The starting design was an antibody Fv modelled against the FMN-binding domain protein of Segatella buccae, which it met with both variable domains. All structures and binding effects described here came from prediction rather than measurement.

Target sequence: MKGIKYLAAASMVAAAVVFMSASDSSISQSGDTTVVNTTLIGKNIRGFKGQTPVKIFIKDNKVVKVEALDNKETPKFFNRAKAVLAEFSGKSVSKADKMKVDGVSGATYSSKALIENVQTGLKYYKEQAKK

Starting design: VH: QVQLVQSGAEVKKPGASVKVSCKAFGYTFTDYIIHWVRQAPGQGLEWVGWITDELEPPRYAQKFQGRVTMTRDTSISTAYMELSRLRSDDTAVYYCARRGKLVSDDGESWGQGTMVTVSS VL: DIQMTQSPSSVSASVGDRVTIACQASQYIADRVNWYQQRPGKAPQLLIYKADNLQSGVPSRFSGSGSGTDFTLTINSLQPEDFATYYCQQSLAVPSTFGGGTKLEIK

Predicted complex (target, then binder):
């Protein structure tokens, strides 16, 4: 029964709305900058207490910055974990998607979740660009 | 290069506990994630949980929450999984697997497995 | 939890054949799929990580493909040592979950 929430919609209309919203809301454009929001595509990526969504700002196929979004992680651990996000700035999307980034000792759950969110978002960006 | 050696087979009665050890050899000082996976006879693989460094608590699959305890002793490079209140359907081979802190790291190593038999 | 549905549950093939094994995730998992080979009496061994990356030391006749929810492991020119059970695993969400397995039997 794991994961059937997506498939267990009693109404086809409700299920369709959920799928449509997830696809459309993850990538947006602001001027010459593309913004990838991992709230929906990374919803199953969890730190210790919950999701750790991010916004990835991309210009000319380079990561400009990554911002952590609101989450329920323990602030002490999360503040240490956020350091991993800086590793992505200035990298091309292709390099950032594939590069090895270590989690933060003592904040493994939060930092791994952040890394996963970023790389999932970058993979999604690349997949959409191929269309 | 990295090798994980697990403790020997165990036979237990229902209601007892078992503690399986997993000793790591040939790895660097860098912390790793230890996953525990089990396989009942003739069945597929089932994730039990994982343990990271000692600053964070282990995470368990909901099915095992309250019955499993994962610990580690870094001074002897050994991880432990203890499962309590054993039932016959806990009969399985229990594997430890080591992964780097990276999600997509190809440095995965598996122990040889520990058969735990729970019989009345 | 994310369910991984693997098919077929078993396949019988001859040496030299091409075999394809499918795995479907109940939710989007990007490319976070691993493929494992498990020989009888042995621990699983990683073949493919991140959907299409060949693990070091794995023969090039093994390949993976897919993204999103649908994934495939392909074995080209099947060899006698490929007789084993194969599992997919999603590594995006915790708990990590495995497909039900595909037993590959050599005719």
């Amino acid at each position: 029964m794991k994961g059937i929430k997506y498939l267990a919609a009693a109404s086809m209309v409700a299920a369709a709305v959920v799928f449509m919203s997830a696809s459309d809301s993850s990538i947006s454009q602001s001027g010459d900058t593309t913004v990838v929001n991992t709230t929906l595509i990374g919803k199953n990526i969890r730190g210790f207490k919950g999701q750790t969504p991010v916004k990835i700002f991309i210009k000319d196929n380079k990561v400009v910055k990554v911002e952590a979004l609101d989450n329920k992680e323990t602030p002490k651990f999360f503040n240490r974990a956020k350091a991993v996000l800086a590793e992505f700035s200035g990298k091309s999307v292709s390099k950032a998607d594939k590069m090895k980034v270590d989690g933060v000792s003592g904040a493994t759950y939060s930092s791994k979740a952040l890394i996963e969110n970023v790389q999932t978002g970058l993979k999604y960006y690349k997949e959409q660009a191929k269309k | 290069q990295v090798q994980l050696v697990q403790s020997g087979a165990e036979v237990k009665k229902p209601g007892a506990s078992v503690k399986v050890s997993c000793k790591a050899f040939g790895y660097t000082f860098t912390d790793y994630i230890i996953h525990w996976v089990r396989q009942a006879p003739g069945q597929g693989l089932e994730w039990v949980g994982w343990i990271t460094d000692e600053l964070e608590p282990p995470r368990y699959a909901q099915k095992f929450q309250g019955r499993v305890t994962m610990t580690r002793d870094t001074s002897i490079s050994t991880a432990y999984m203890e499962l309590s209140r054993l039932r016959s359907d806990d009969t399985a081979v229990y594997y430890c697997a080591r992964r780097g802190k990276l999600v997509s790291d190809d440095g995965e190593s598996w122990g040889q497995g520990t058969m735990v038999t729970v019989s009345s | 939890d994310i369910q991984m549905t693997q098919s077929p549950s078993s396949v019988s093939a001859s040496v030299g054949d091409r075999v394809t094994i499918a795995c479907q995730a109940s939710q989007y998992i990007a490319d976070r799929v691993n493929w494992y080979q498990q020989r009888p009496g042995k621990a699983p061994q990683l073949l493919i990580y991140k959907a299409d990356n060949l693990q070091s030391g794995v023969p090039s006749r093994f390949s993976g493909s897919g993204s999103g929810t649908d994934f495939t492991l392909t074995i080209n020119s099947l060899q006698p040592e490929d007789f084993a059970t194969y599992y997919c695993q999603q590594s995006l969400a915790v708990p990590s979950t495995f497909g039900g397995g595909t037993k590959l039997e050599i005719k």

Binder residues carry the prefix H: or L: for the heavy or light chain, and unprefixed residues belong to the target. Numbering is sequential along each chain and follows no antibody scheme.

CDR-H2 lay along the target segment from Ser105 to Tyr109, with H:Trp50 against Tyr109 and Lys112. CDR-L1 rested on Ile41 and the helix running from Glu116 to Glu127, while CDR-L3 met Asn44 and Ile45. Each mutant was made from the best design so far, called the parent sequence, and replaced it only if predicted to bind better.

## Mutant 1: H:Ser104

The mutation of H:serine 104 to asparagine altered a CDR-H3 residue with no lasting target contact. Tighter binding was computed, and the mutation was carried forward. The asparagine lay against Met99 and Lys100 and hydrogen-bonded to Gln119 and the backbone of Lys98 and Met99. In this background, the longer amide probably reached partners that serine could not.

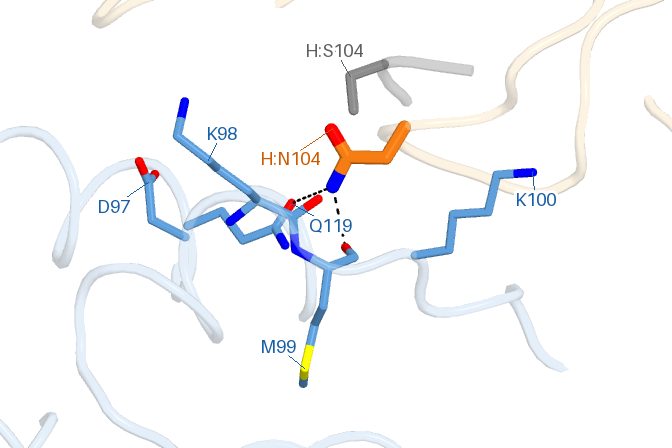
H:serine 104 (gray) to asparagine (orange), with target residues Asp97 to Lys100 and Gln119 (blue). The close-ups each come from a single predicted structure, whose polar contacts are dashed; the discussion ignores those that don't recur across predictions.

## Mutant 2: L:Asp31

In CDR-L1, L:aspartate 31 was changed to lysine. The aspartate formed a salt bridge with Lys123, though it also sat near the acidic Asp97. With this mutation, the predicted hold on the target loosened greatly. No reliable pose emerged, but repulsion from Lys123 may have outweighed any attraction to Asp97.

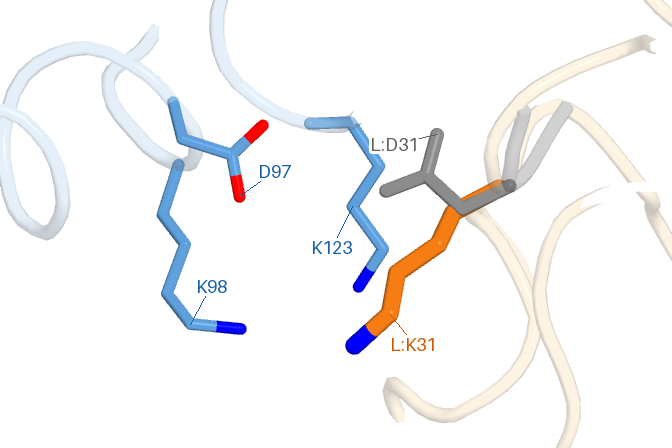
L:aspartate 31 to lysine, laid onto the earlier pose beside Asp97, Lys98 and Lys123.

## Mutant 3: H:Arg59 and H:Lys101

This mutant combined H:arginine 59 to tyrosine with H:lysine 101 to leucine. The CDR-H2 arginine lay against Tyr109 and hydrogen-bonded to the Gly47 backbone near Arg46, while the CDR-H3 lysine grazed Gly103, Ser105 and Thr108. Once both were replaced, the binder was expected to grip far more loosely than the parent sequence. It could not be placed with confidence, and neither mutation could be blamed alone.

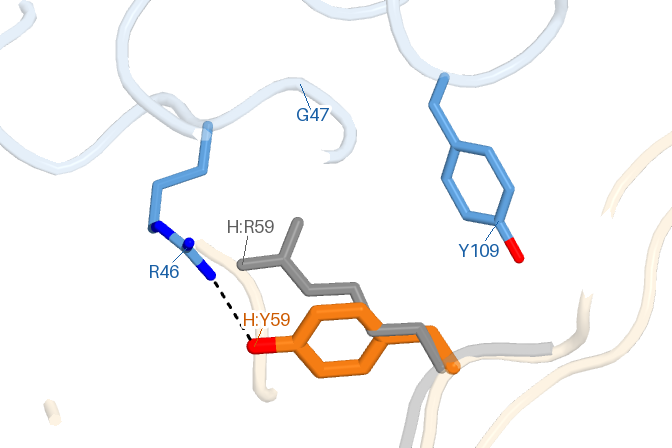
H:arginine 59 to tyrosine, with Arg46, Gly47 and Tyr109.

## Mutant 4: H:Val103

In CDR-H3, H:valine 103, which rested on Ile115 and Glu116, was changed to threonine. Computed binding was weaker. The threonine only brushed Val101. Since the two side chains are similar in shape, the likely cause was a hydroxyl where Ile115 favored a methyl group.

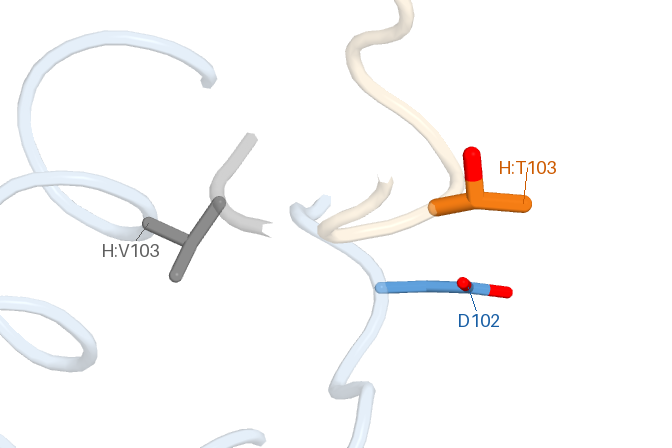
H:valine 103 to threonine near Asp102, with the old binder laid onto the new pose.

## Mutant 5: L:Tyr28 and L:Leu92

Here L:tyrosine 28 to isoleucine was paired with L:leucine 92 to tyrosine. The original tyrosine contacted Ile41 and Tyr124 and hydrogen-bonded to Glu127, and the leucine touched Ile45. With the pair, the modelled hold became much looser, and no dependable pose was found. Lost ring contacts, crowding near Ile45 or both could have been responsible.

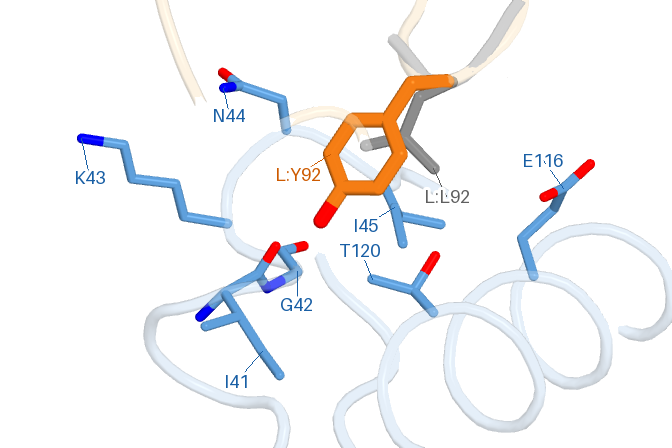
L:leucine 92 to tyrosine, laid onto the earlier pose beside Ile41 to Ile45, Glu116 and Thr120.

## Mutant 6: L:Leu92

The single mutation L:leucine 92 to phenylalanine changed the same CDR-L3 contact with Ile45. Once it was made, the predicted grip was far looser than that of the parent sequence. The pose was again uncertain. Because phenylalanine is also hydrophobic, the size or rigidity of its ring was the probable difficulty.

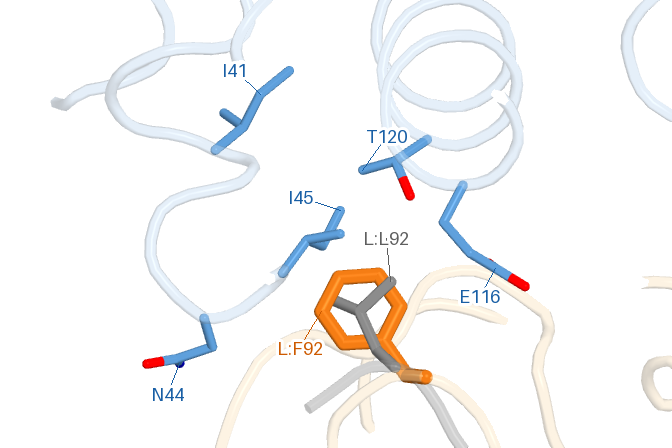
L:leucine 92 to phenylalanine, with Ile41, Asn44, Ile45, Glu116 and Thr120.

## Mutant 7: H:Thr52 and H:Asp53

In CDR-H2, H:threonine 52 to valine accompanied H:aspartate 53 to proline. The threonine sat against Thr108 and Tyr109, and the aspartate hydrogen-bonded to Thr108 and the Gly106 backbone. Much tighter binding was computed, and both mutations entered the parent sequence.

Valine kept the threonine's contacts, whereas proline only skimmed Thr108. Elsewhere, H:Arg59 gained packing and a hydrogen bond with Phe48, and H:Lys101 formed a salt bridge with Asp102. A stiffer, less polar loop may have seated the heavy chain better, although the two contributions were not separated.

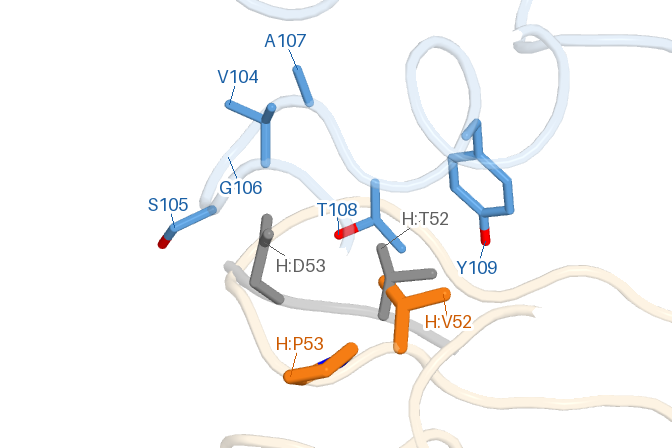
H:threonine 52 to valine and H:aspartate 53 to proline, with Val104 to Tyr109.

## Mutant 8: H:Glu54

The mutation of H:glutamate 54 to glutamine neutralized a CDR-H2 residue in faint contact with Ser105 and Gly106. The predicted hold was essentially unchanged, and the parent sequence stood. Glutamine scarcely reached Ser105, L:Asp52 gained a salt bridge with Lys98, and H:Arg59 lost its hydrogen bond to Phe48. The charge at this peripheral position seemed dispensable.

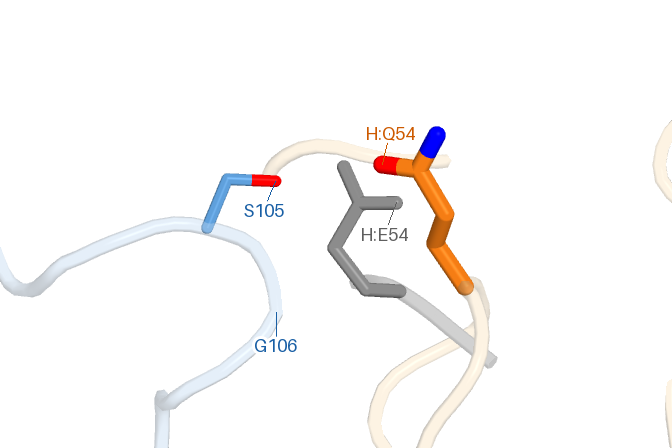
H:glutamate 54 to glutamine, with Ser105 and Gly106.

## Mutant 9: L:Ala30

In CDR-L1, L:alanine 30, which lay against Thr120 and Lys123, was changed to tryptophan. The binder was then expected to grip far more loosely than the parent sequence. Tryptophan additionally reached Ile41, Tyr124 and Glu127, but L:Ile2 parted from Asn44 and H:Glu56 from Gly106. The bulky ring may have intruded on the surface used by L:Tyr28 and shifted the binder.

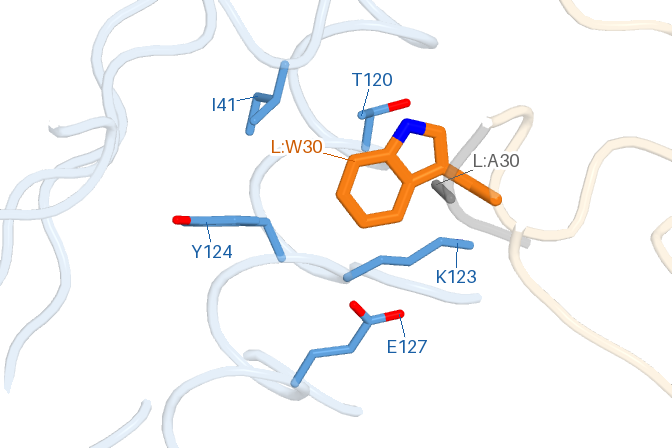
L:alanine 30 to tryptophan, with Ile41, Thr120, Lys123, Tyr124 and Glu127.

## Mutant 10: H:Asn104

Changing H:asparagine 104 to serine reversed the first mutation. By this stage the asparagine touched only Lys100. Computed binding was about the same, so asparagine was retained. Serine hydrogen-bonded to Asp102, while H:Lys101 lost its packing there. The earlier advantage of asparagine had apparently depended on hydrogen bonds that the parent sequence no longer made.

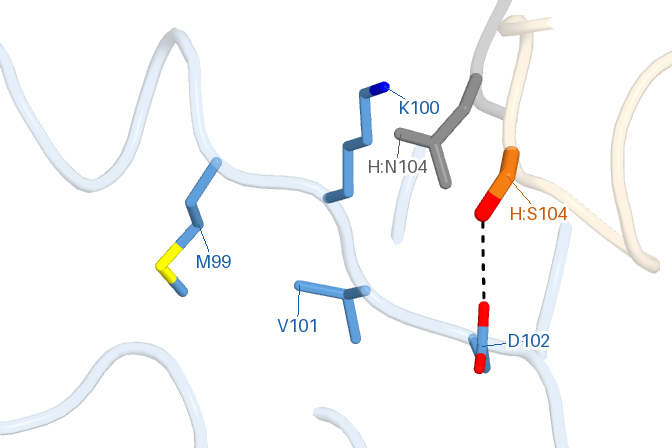
H:asparagine 104 to serine, with Met99 to Asp102.

## Mutant 11: L:Ala93

In CDR-L3, L:alanine 93, which rested on Asn44, was changed to glycine. With this mutation, the modelled hold loosened. Glycine hardly met Asn44, and heavy-chain packing at Gly106 and Phe48 was lost, although L:Tyr28 reached Thr120. The methyl group had probably supplied both a contact and some restraint on the loop.

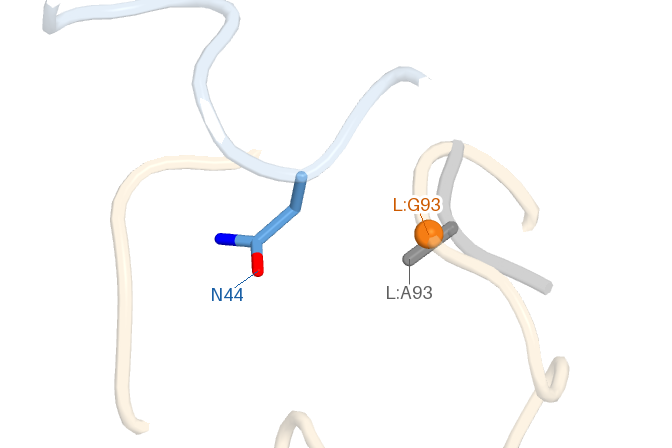
L:alanine 93 to glycine, with Asn44.

## Mutant 12: H:Glu54

The mutation of H:glutamate 54 to arginine reversed the charge of the residue skirting Ser105 and Gly106. Once it was made, the predicted grip roughly matched that of the parent sequence, which was kept. Arginine hydrogen-bonded to Ser105, but H:Arg59 lost its contacts with Phe48. Taken with the glutamine mutant, this suggested a position largely indifferent to charge.

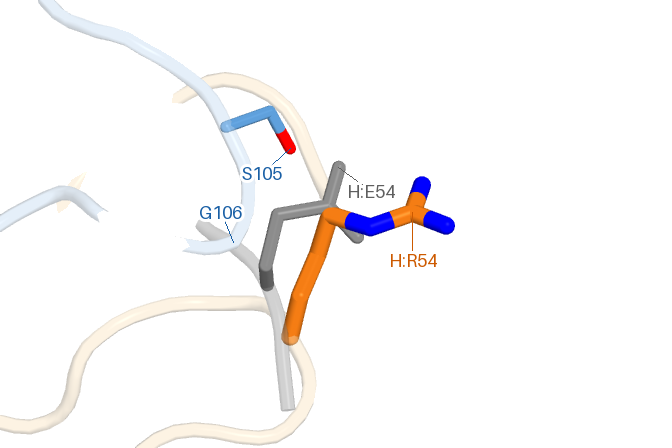
H:glutamate 54 to arginine, with Ser105 and Gly106.

## Mutant 13: H:Glu56

In CDR-H2, H:glutamate 56 was changed to tyrosine. The glutamate ran along Gly106 to Tyr109 and hydrogen-bonded to the backbone and side chain of Thr108. Weaker binding was computed. Tyrosine contacted Phe48, Phe77, Ala107 and Tyr109, while H:Glu54 took over the bonding to Thr108. Aromatic packing seemingly could not replace a well-placed carboxylate, a good acceptor for backbone amides.

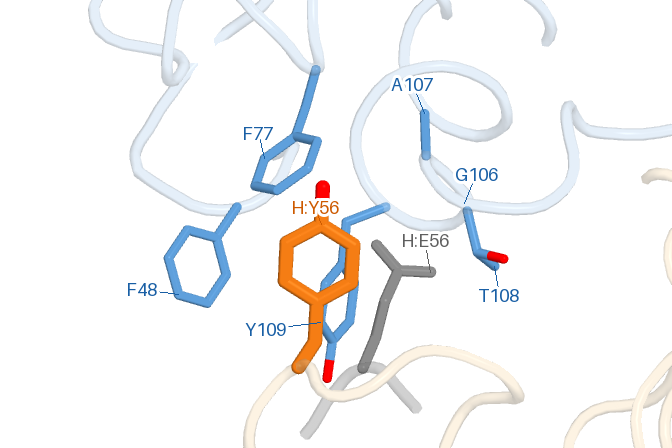
H:glutamate 56 to tyrosine, with Phe48, Phe77 and Gly106 to Tyr109.

## Mutant 14: H:Arg99 and L:Gln55

This mutant joined H:arginine 99 to glutamine, in CDR-H3, with L:glutamine 55 to glutamate, in CDR-L2. Neither original residue touched the target consistently. With both mutations, the predicted hold slackened. The replacements made no stable contact either, yet the salt bridges from H:Lys101 to Asp102 and from H:Asp106 to Lys100 disappeared. Either mutation might have acted indirectly on the shape of CDR-H3.

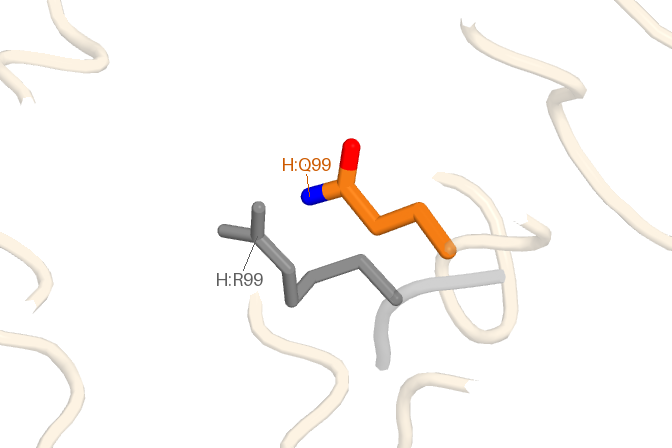
H:arginine 99 to glutamine, with no target residue near enough to be drawn.

## Mutant 15: H:Leu55

In CDR-H2, H:leucine 55, which had no persistent target contact in the parent sequence, was changed to proline. The binder was then expected to grip more tightly, and the mutation was carried forward. Proline settled against Gly106 in place of H:Glu56, although H:Lys101 lost its salt bridge with Asp102. The ring may have fixed the turn in a shape suited to the target loop.

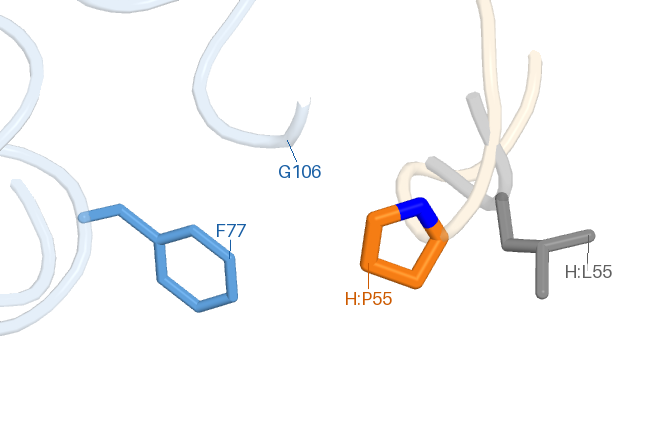
H:leucine 55 to proline, with Phe77 and Gly106.

## Mutant 16: L:Tyr28

The mutation of L:tyrosine 28 to glutamate replaced the CDR-L1 residue that lay on Ile41 and Tyr124 and hydrogen-bonded to Glu127. Computed binding was far weaker, with no trustworthy pose. Glutamate presumably gave up the aromatic packing while bringing a negative charge toward Glu127.

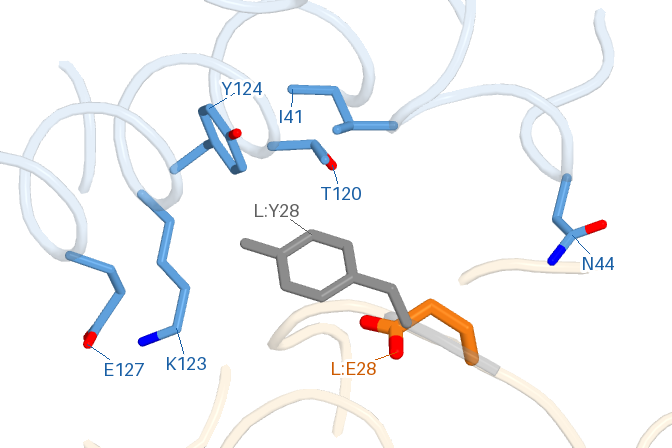
L:tyrosine 28 to glutamate, with Ile41, Asn44, Thr120, Lys123, Tyr124 and Glu127.

## Mutant 17: H:Val52

In CDR-H2, H:valine 52, which sat against Thr108 and Tyr109, was changed to glycine. With this mutation, the modelled hold loosened sharply. Glycine only grazed Tyr109, and new packing of H:Ile33 and H:Pro53 against Thr108 evidently did not compensate. A branched side chain, whether threonine or valine, probably filled this space and steadied the loop.

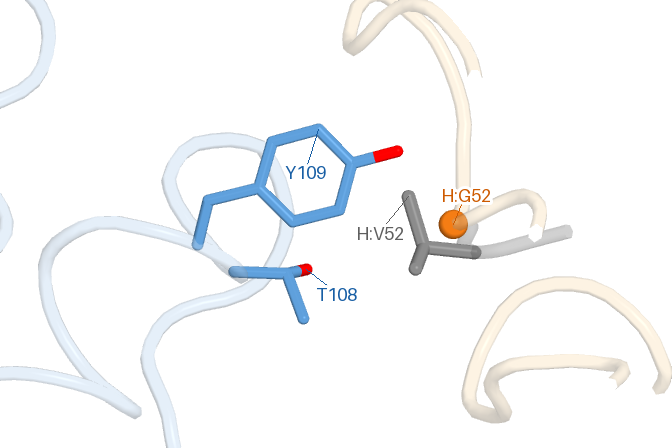
H:valine 52 to glycine, with Thr108 and Tyr109.

## The resulting design and the target's preferences

Mutant 15 was the best design overall and was predicted to bind far better than the start. It carried H:threonine 52 to valine, H:aspartate 53 to proline, H:leucine 55 to proline and H:serine 104 to asparagine, and its interface was modelled with confidence.

Final design: VH: QVQLVQSGAEVKKPGASVKVSCKAFGYTFTDYIIHWVRQAPGQGLEWVGWIVPEPEPPRYAQKFQGRVTMTRDTSISTAYMELSRLRSDDTAVYYCARRGKLVNDDGESWGQGTMVTVSS VL: DIQMTQSPSSVSASVGDRVTIACQASQYIADRVNWYQQRPGKAPQLLIYKADNLQSGVPSRFSGSGSGTDFTLTINSLQPEDFATYYCQQSLAVPSTFGGGTKLEIK

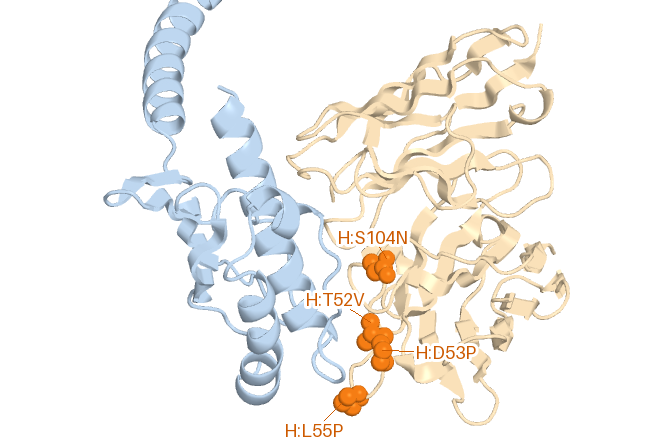
The final complex, with the target in pale blue, the binder in pale orange and the side chains that differ from the start as orange spheres.

In the heavy chain, the predictions favored a compact and probably rigid CDR-H2 against Gly106 to Tyr109, with H:Val52 and H:Pro53 as a pair, H:Pro55 on Gly106, and the carboxylate of H:Glu56 bonded to the target backbone. H:Trp50 and H:Arg59 also lay against Tyr109, though neither was varied alone. A small hydrophobic residue, H:Val103, was preferred at Ile115. H:Glu54 tolerated changes of charge, and the benefit of H:Asn104 depended on its background.

In the light chain, they favored aromatic L:Tyr28 against Ile41, Tyr124 and Glu127, small L:Ala30 on the helix, acidic L:Asp31 beside Lys123, aliphatic L:Leu92 on Ile45 and the methyl group of L:Ala93 on Asn44. They argued against aromatic rings in place of L:Ala30, L:Leu92 or H:Glu56, glycine in place of H:Val52 or L:Ala93, a polar substitute for H:Val103, and like charges facing Lys123 or Glu127.